Nanobody designs against a winged helix-turn-helix domain

A loop tryptophan was the most distinctive residue of this binding site, which also took in helical surfaces with acidic and aliphatic side chains. The target was a winged helix-turn-helix domain-containing protein from Hyphomicrobiales, possibly just one domain of it. All structures and binding effects described here were predicted, and none was measured.

Target sequence: MSNPRVAVDLPTNTVRIGEMSVQTTPTVAELIHCLAADAPQPVALDLLIARLAGWRKPMEAVTLRSHITAARKTIGPLGAEIVNIRAKGWYLKVPA

Starting nanobody: QVQLVESGGGLVQAGGSLRLSCAASGAFSSLNVMTWFRQAPGKEREFVAAVNRSGRFTTYLPSVKGRFTISRDNAKNTVYLQMSSLKPEDTAVYYCGGLRRDEYDPDTYTFYWGQGTQVTVSS

Computed backbone of the complex, before any changes:
């Protein structure tokens, strides 16, 4: 189901897009992993909160949006985008 | 508030199937997301699956995608986890959860948790 040009290695927090890769934070890696697994279907805010915040302490919506911003900065140099679809959420778009 | 009670756990052979149910009392309709987490012995609790209020959108732990299906019956105030192709690695206590977005502060969420049901997958 995932795009073969995208791989996320959660033990090392490494995101690979094509032949390029970058190491990032655990939460940003998990976020990209989630979006990559569901792409091109958007993942809504509430579902991302449930996925990433887990059982310990609910993540605030503003914190999730900050992780989206950090993820964009992380993968932008690799040519990927995180696209917002109004009222539906975000999906990962990778270069052809 | 909301109380969540899981049922349907048990012992099953590898390759088998099991359906977990989670019945809610209280304000079930206020829960934006229903979710399942699991915790294996000696490990941290991990996300398994989530479904939105309408039941139309889901997300899964990649290792269970294609084997597990989360669903939500809003008329019965119940969420299900249909598990198939079970593996010994799926052995854990499974917790039903609900996530409510605060109606006055939309940046704030509250989680509600059940007490868990044991799933044991034997080889």
């Amino acid at each position: 189901m995932s795009n073969p040009r995208v791989a996320v290695d959660l033990p090392t927090n490494t995101v690979r897009i094509g032949e390029m890769s970058v190491q990032t934070t655990p939460t940003v890696a998990e976020l990209i992993h989630c979006l990559a697994a569901d792409a091109p279907q958007p993942v809504a805010l509430d579902l991302l909160i449930a996925r990433l915040a887990g059982w310990r302490k609910p993540m605030e919506a503003v914190t999730l949006r900050s992780h989206i911003t950090a993820a964009r900065k992380t993968i932008g140099p690799l040519g990927a985008e995180i696209v917002n679809i109004r009222a539906k959420g975000w999906y990962l778009k990778v270069p052809a | 508030q909301v109380q969540l009670v899981e049922s349907g756990g048990g012992l099953v052979q590898a390759g088998g199937s099991l359906r977990l149910s989670c019945a809610a009392s209280g304000a079930f309709s206020s829960l934006n997301v229903m979710t399942w987490f699991r915790q294996a012995p000696g490990k941290e609790r991990e996300f398994v699956a989530a479904v939105n209020r309408s039941g139309r959108f889901t997300t899964y732990l990649p290792s269970v995608k294609g084997r597990f299906t989360i669903s939500r019956d809003n008329a019965k105030n119940t969420v299900y986890l249909q598990m198939s192709s079970l593996k010994p690695e799926d052995t854990a206590v499974y917790y039903c959860g609900g996530l409510r977005r605060d109606e006055y502060d939309p940046d704030t969420y509250t989680f509600y948790w059940g007490q868990g049901t044991q799933v044991t997958v034997s080889s």

Numbering is sequential along each chain and follows no antibody scheme. Every swap was made in the binder, and each design was compared with the template, meaning the best design up to that point.

Design 1. Asn52Thr altered a CDR2 residue that grazed target Leu47. Predicted binding was essentially unchanged, and the template was kept. The threonine packed against Leu47, but this added nonpolar contact apparently counted for little.

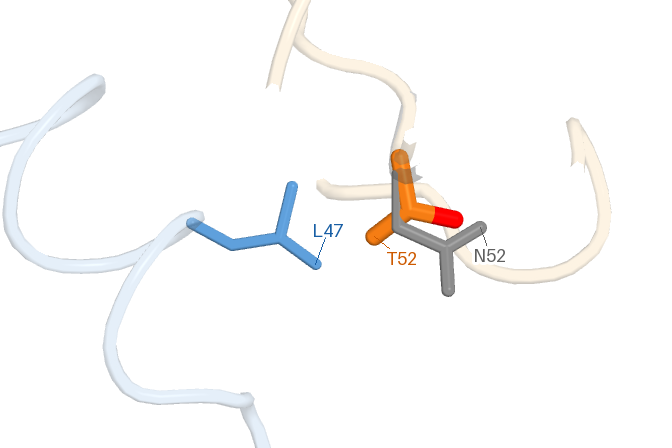
Asn52Thr beside target Leu47, with the old side chain gray, the new one orange and the target blue. Dashes in these pictures mark polar contacts in a single prediction; the description keeps to bonds found in a majority of the models.

Design 2. Arg101Tyr and Asp107Leu were made together in CDR3. Arg101 had formed a salt bridge with target Asp46 while lying near target Arg65, and Asp107 had rested on target Ala61, sharing a backbone hydrogen bond with it. The pair ranked lower and was dropped. Tyr101 offered Asp46 only a neutral hydrogen bond, and Leu107 lost the backbone link and merely brushed its surroundings. Either loss could have been responsible.

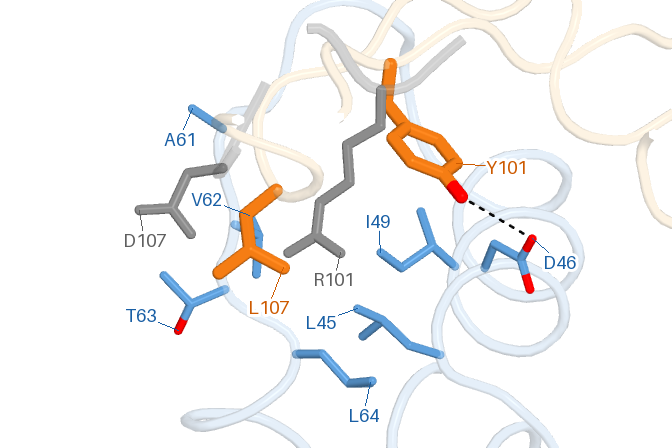
Arg101Tyr and Asp107Leu with target Leu45, Asp46, Ile49 and Ala61 to Leu64.

Design 3. Pro106Asp replaced a CDR3 proline in faint contact with target Ala61. The calculation showed no real preference, so the template stayed. The aspartate was just as peripheral, suggesting that the proline ring was dispensable.

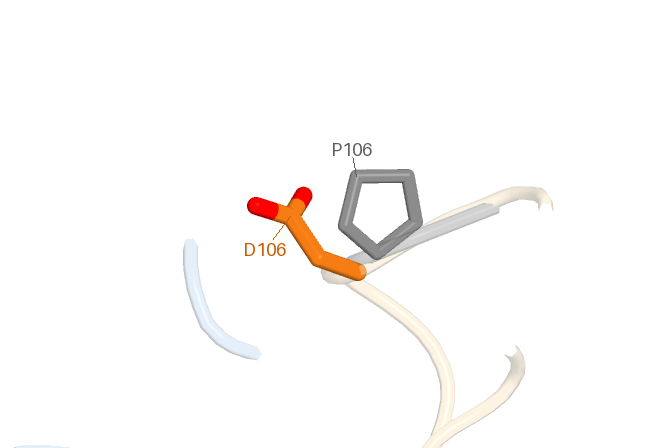
Pro106Asp, with no target residue near enough to draw.

Design 4. Asp107Tyr was combined with Tyr109Leu in CDR3. Asp107 had held the backbone link to target Ala61, while Tyr109 had hydrogen-bonded to target Asp46 and packed on it and Ile49. By the model, this design was far less likely to bind, and it was discarded. It could not be placed reliably on the target. Disturbing two anchors of one loop was a plausible cause, though their shares could not be separated.

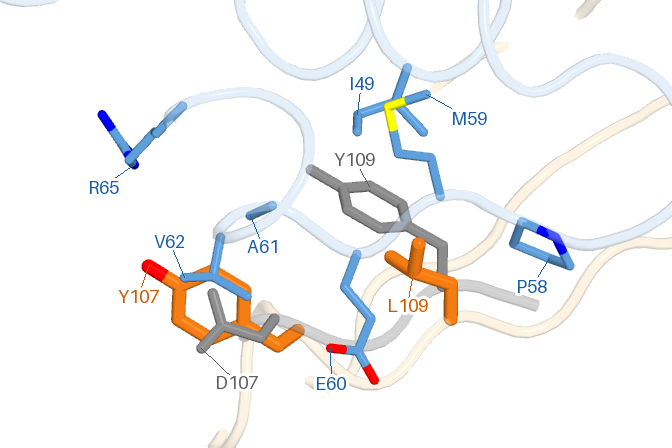
Asp107Tyr and Tyr109Leu overlaid on the template's pose, with target Ile49, Pro58 to Val62 and Arg65.

Design 5. Asn32Tyr enlarged a CDR1 residue at the fringe of target Asp46. The swap was expected to reduce affinity and was not kept. The ring made no closer contact, while binder Phe47 lost its packing on target Ala50 and binder Lys65 its hydrogen bond to the backbone of target Ala37. The extra bulk may have nudged the nanobody out of position.

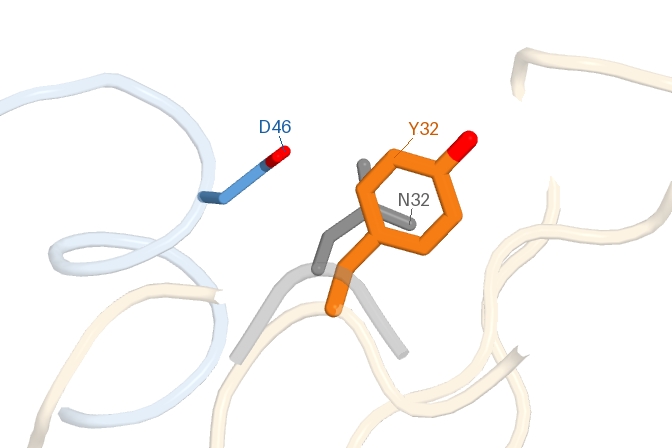
Asn32Tyr beside target Asp46.

Design 6. Asn52Tyr in CDR2 came with Leu99Val in CDR3. Asn52 had skimmed target Leu47, and Leu99 had lain against target Ile49 and Ala50. Predicted binding was weaker, leaving the template in place. Tyr52 packed on and hydrogen-bonded to target Asp46, but the shorter Val99 no longer packed on Ile49, and binder Lys65 lost its links to target Ala37 and Asp38. These losses presumably outweighed the gain.

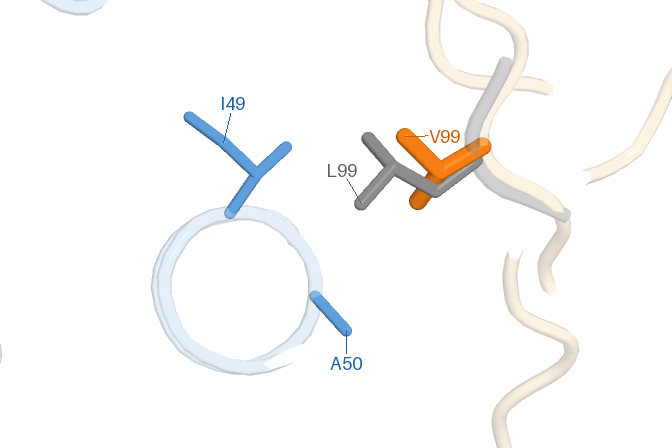
Leu99Val with target Ile49 and Ala50, the old binder overlaid on the new pose.

Design 7. Pro106Arg put a positive charge at the CDR3 position bordering target Ala61. It was favored by the calculation and became the template. The arginine touched Ala61 as lightly as the proline had, so the contacts did not explain the gain.

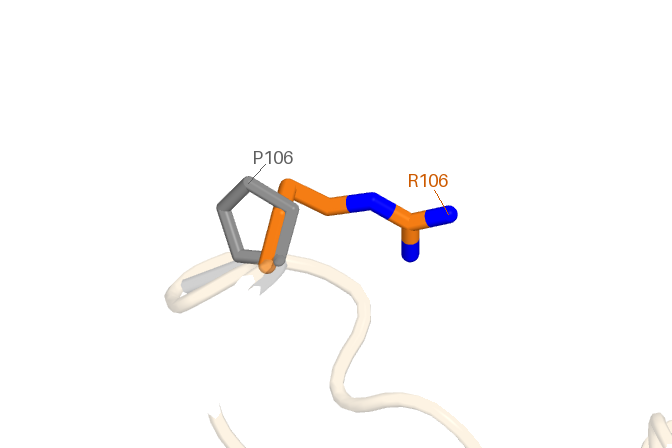
Pro106Arg, with no target residue within drawing range.

Design 8. Val33Arg in CDR1 was paired with Tyr109Ile. Val33 had sat against target Asp46, Leu47 and Ala50, and Tyr109 had hydrogen-bonded to Asp46 while packing on it, Ile49 and Pro58. This design ranked far lower and was set aside. No dependable binding arrangement emerged. Arginine may have been too large for the valine's place, and isoleucine lacked the tyrosine's ring and hydroxyl, but neither swap was isolated.

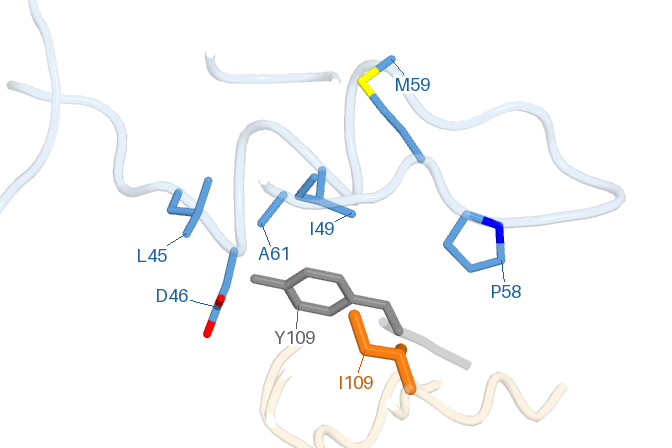
Tyr109Ile overlaid on the template's pose, with target Leu45, Asp46, Ile49, Pro58, Met59 and Ala61.

Design 9. Leu99Ile reshaped the CDR3 side chain that covered target Ile49, Ala50 and Pro58. The ranking stayed about level, and leucine was retained. Isoleucine still packed on Ile49 and Ala50, though not Pro58, so an aliphatic residue of this size seemed to suffice.

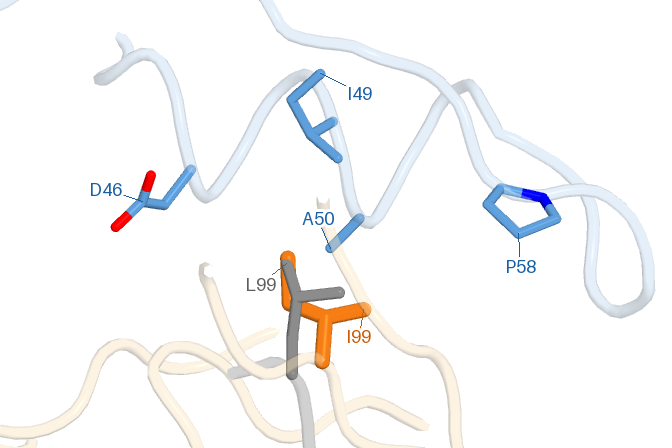
Leu99Ile with target Asp46, Ile49, Ala50 and Pro58.

Design 10. Tyr109Arg, on its own, replaced the tyrosine that hydrogen-bonded to target Asp46 and packed on Asp46, Ile49 and Pro58. The calculation strongly disfavored it, and the template stood. Arginine formed a salt bridge with Asp46 and still met Ile49, but gave up the packing on Asp46 and Pro58. A charge pair apparently could not stand in for a flat ring spanning this patch.

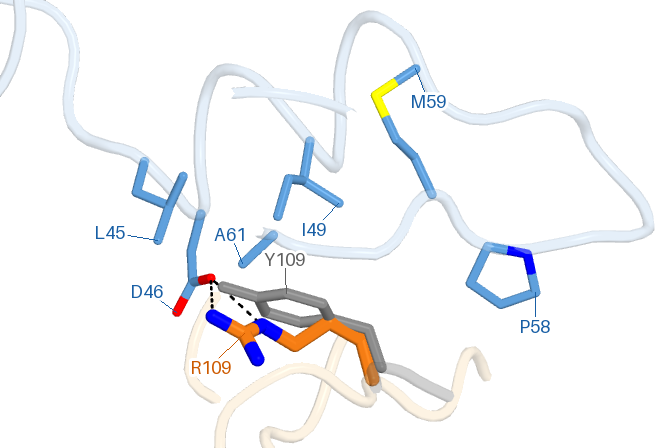
Tyr109Arg with target Leu45, Asp46, Ile49, Pro58, Met59 and Ala61.

Design 11. Asn32Val changed the CDR1 asparagine that only brushed target Asp46. It was expected to enhance affinity and was carried forward as the template. Valine packed on Asp46, and contacts shifted elsewhere, with binder Thr59 gaining a hydrogen bond to target Arg51 and binder Tyr109 reaching target Ala61, while a few others lapsed. A compact nonpolar side chain probably fitted here better than the tyrosine of design 5.

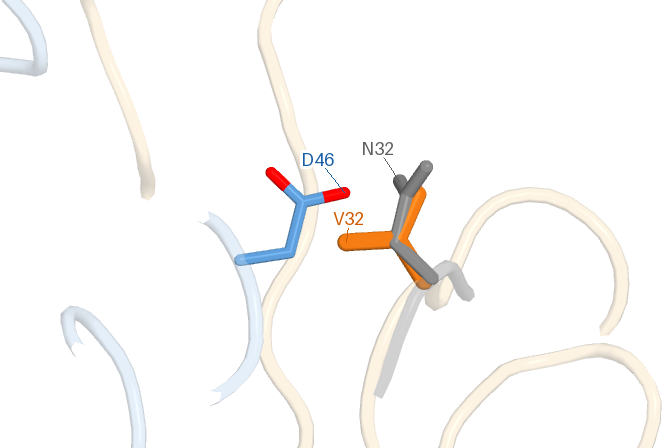
Asn32Val beside target Asp46.

Design 12. Thr108Ile and Tyr109Ile changed adjacent CDR3 residues. Thr108 had grazed target Glu60, while Tyr109 had hydrogen-bonded to target Asp46 and covered it, Ile49, Pro58 and Ala61. Predicted binding was much weaker, and neither swap was kept. Ile108 made no stable contact, Ile109 packed only on Ile49, and binder Asp107 lost its backbone bond to Ala61. Given design 10, removing the tyrosine was the likelier cause.

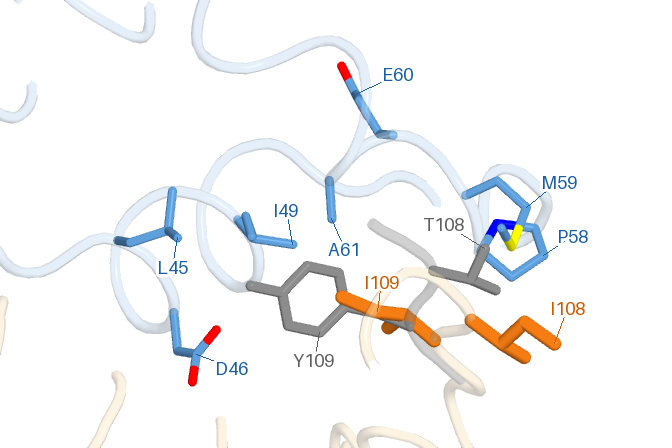
Thr108Ile and Tyr109Ile with target Leu45, Asp46, Ile49 and Pro58 to Ala61.

Design 13. Val51Thr and Thr59Glu both lay in CDR2. Val51 had made glancing contact with target Leu47, and Thr59 had hydrogen-bonded to target Asp38 and Arg51. The pair ranked far lower and was dropped. Thr51 remained marginal, whereas Glu59 formed a salt bridge with Arg51 but pressed against the like-charged Asp38. Repulsion between the acids was a reasonable suspect, although a cost from Thr51 could not be excluded.

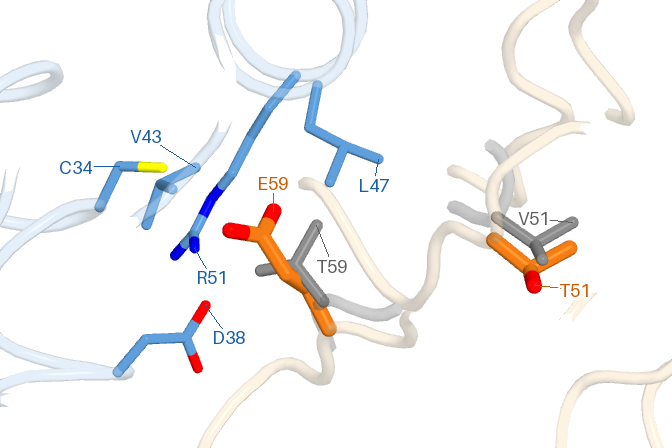
Val51Thr and Thr59Glu with target Cys34, Asp38, Val43, Leu47 and Arg51.

Design 14. Thr35Ser removed a methyl group from a CDR1 residue that scarcely touched target Ala50. Predicted binding was about the same, and the template was unchanged. Serine had no lasting target contact, suggesting that the original one mattered little.

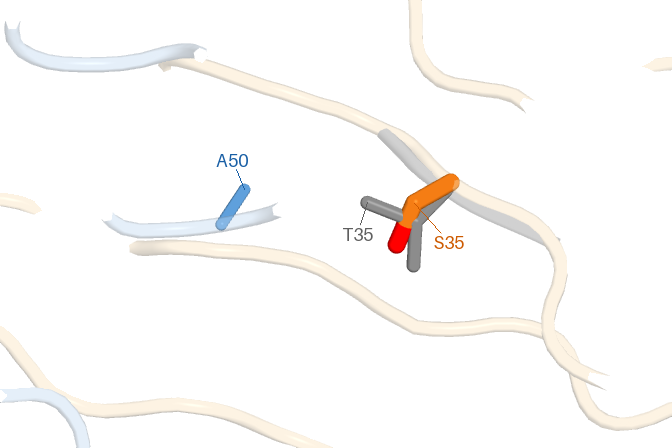
Thr35Ser beside target Ala50.

Design 15. Phe28Leu in CDR1 accompanied Thr59Ile. Phe28 had no consistent target contact, and Thr59 had bridged target Asp38 and Arg51 with hydrogen bonds. The model rated this design more likely to bind, making it the new template. Leu28 also stayed clear of the target, while Ile59 packed on Asp38, Val43, Leu47 and Arg51. Covering this partly nonpolar patch may have been worth more than the hydrogen bonds.

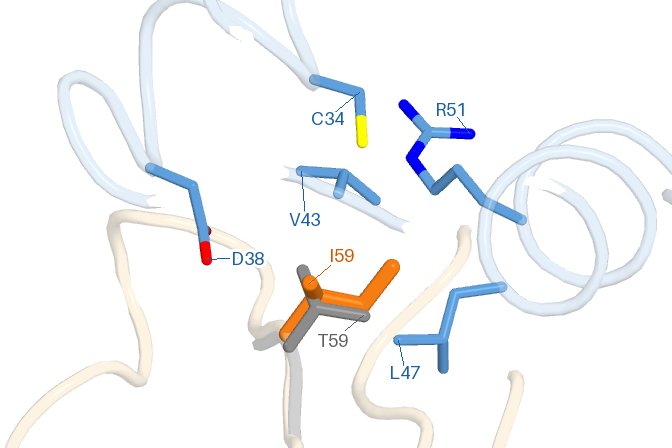
Thr59Ile with target Cys34, Asp38, Val43, Leu47 and Arg51.

Design 16. Ile59Thr, with Leu28 left in place, reversed the CDR2 swap that had packed on target Asp38, Val43, Leu47 and Arg51. It was disfavored by the calculation, so isoleucine stayed. Threonine recovered its hydrogen bonds to Asp38 and Arg51 but lost the broader packing. This comparison isolated a predicted benefit of Ile59, probably from its nonpolar surface.

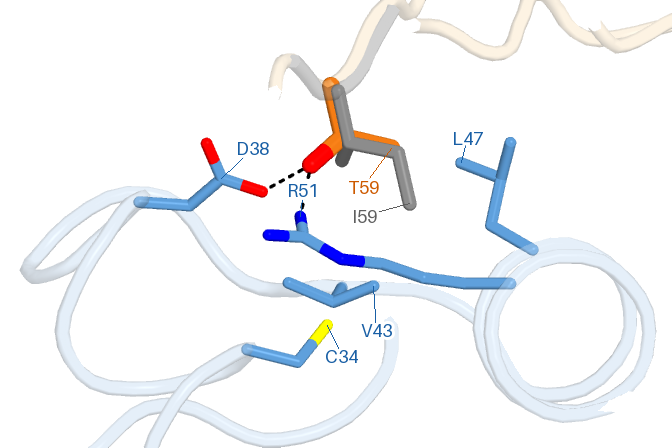
Ile59Thr with target Cys34, Asp38, Val43, Leu47 and Arg51.

Design 17. Ala50Leu in CDR2 was joined by Asp107Thr. Binder Ala50 had lightly touched target Leu47, and Asp107 had made its backbone bond to target Ala61 while packing on Val62. The pair was expected to reduce affinity sharply and was not adopted. Leu50 packed on target Arg51, binder Ile59 lost its packing on Val43, Leu47 and Arg51, and Thr107 lacked the backbone bond. Crowding by the leucine, a loosened CDR3, or both could have been to blame.

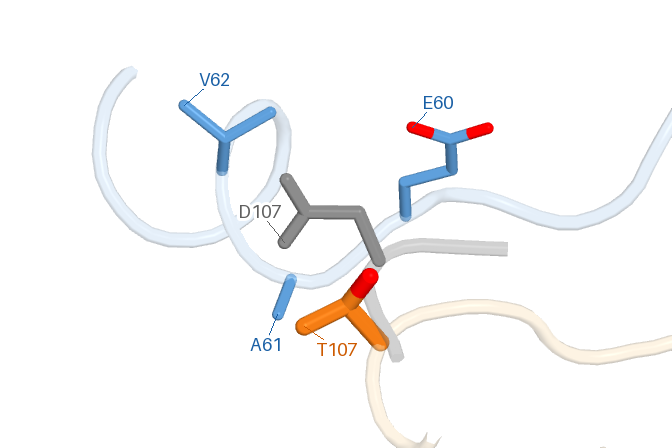
Asp107Thr with target Glu60, Ala61 and Val62.

The best design overall was design 15, carrying Phe28Leu, Asn32Val, Thr59Ile and Pro106Arg. It ranked far higher than the starting nanobody, and its interface was predicted with confidence.

Final sequence: QVQLVESGGGLVQAGGSLRLSCAASGALSSLVVMTWFRQAPGKEREFVAAVNRSGRFTIYLPSVKGRFTISRDNAKNTVYLQMSSLKPEDTAVYYCGGLRRDEYDRDTYTFYWGQGTQVTVSS

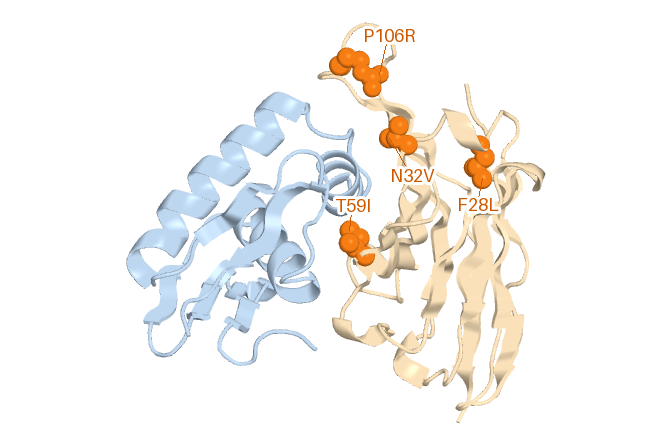
The final complex, with the target pale blue, the binder pale orange and side chains that differ from the start as orange spheres.

Against this target, the predictions favored close packing along the helix bearing Asp46, Leu47, Ile49 and Ala50. On the binder, that meant compact valines at 32 and 33, leucine or isoleucine at 99, and above all Tyr109, which combined a hydrogen bond to Asp46 with broad ring contact. Isoleucine was preferred at 59, over the target's Asp38, Val43, Leu47 and Arg51. Arginine was favored at 106 for no evident structural reason.

The favored designs also kept binder Arg101 paired with target Asp46 and binder Asp107 backbone-bonded to target Ala61, although neither was swapped alone. Framework Phe37, Arg45 and Trp113, which went untested, lay against the target's Gly54 and Trp55. The predictions argued against replacing Tyr109, even for a salt bridge, and against an aromatic ring at 32. Paired swaps gave more tentative warnings against an acid at 59, large residues at 33 or 50, and a shorter side chain at 99.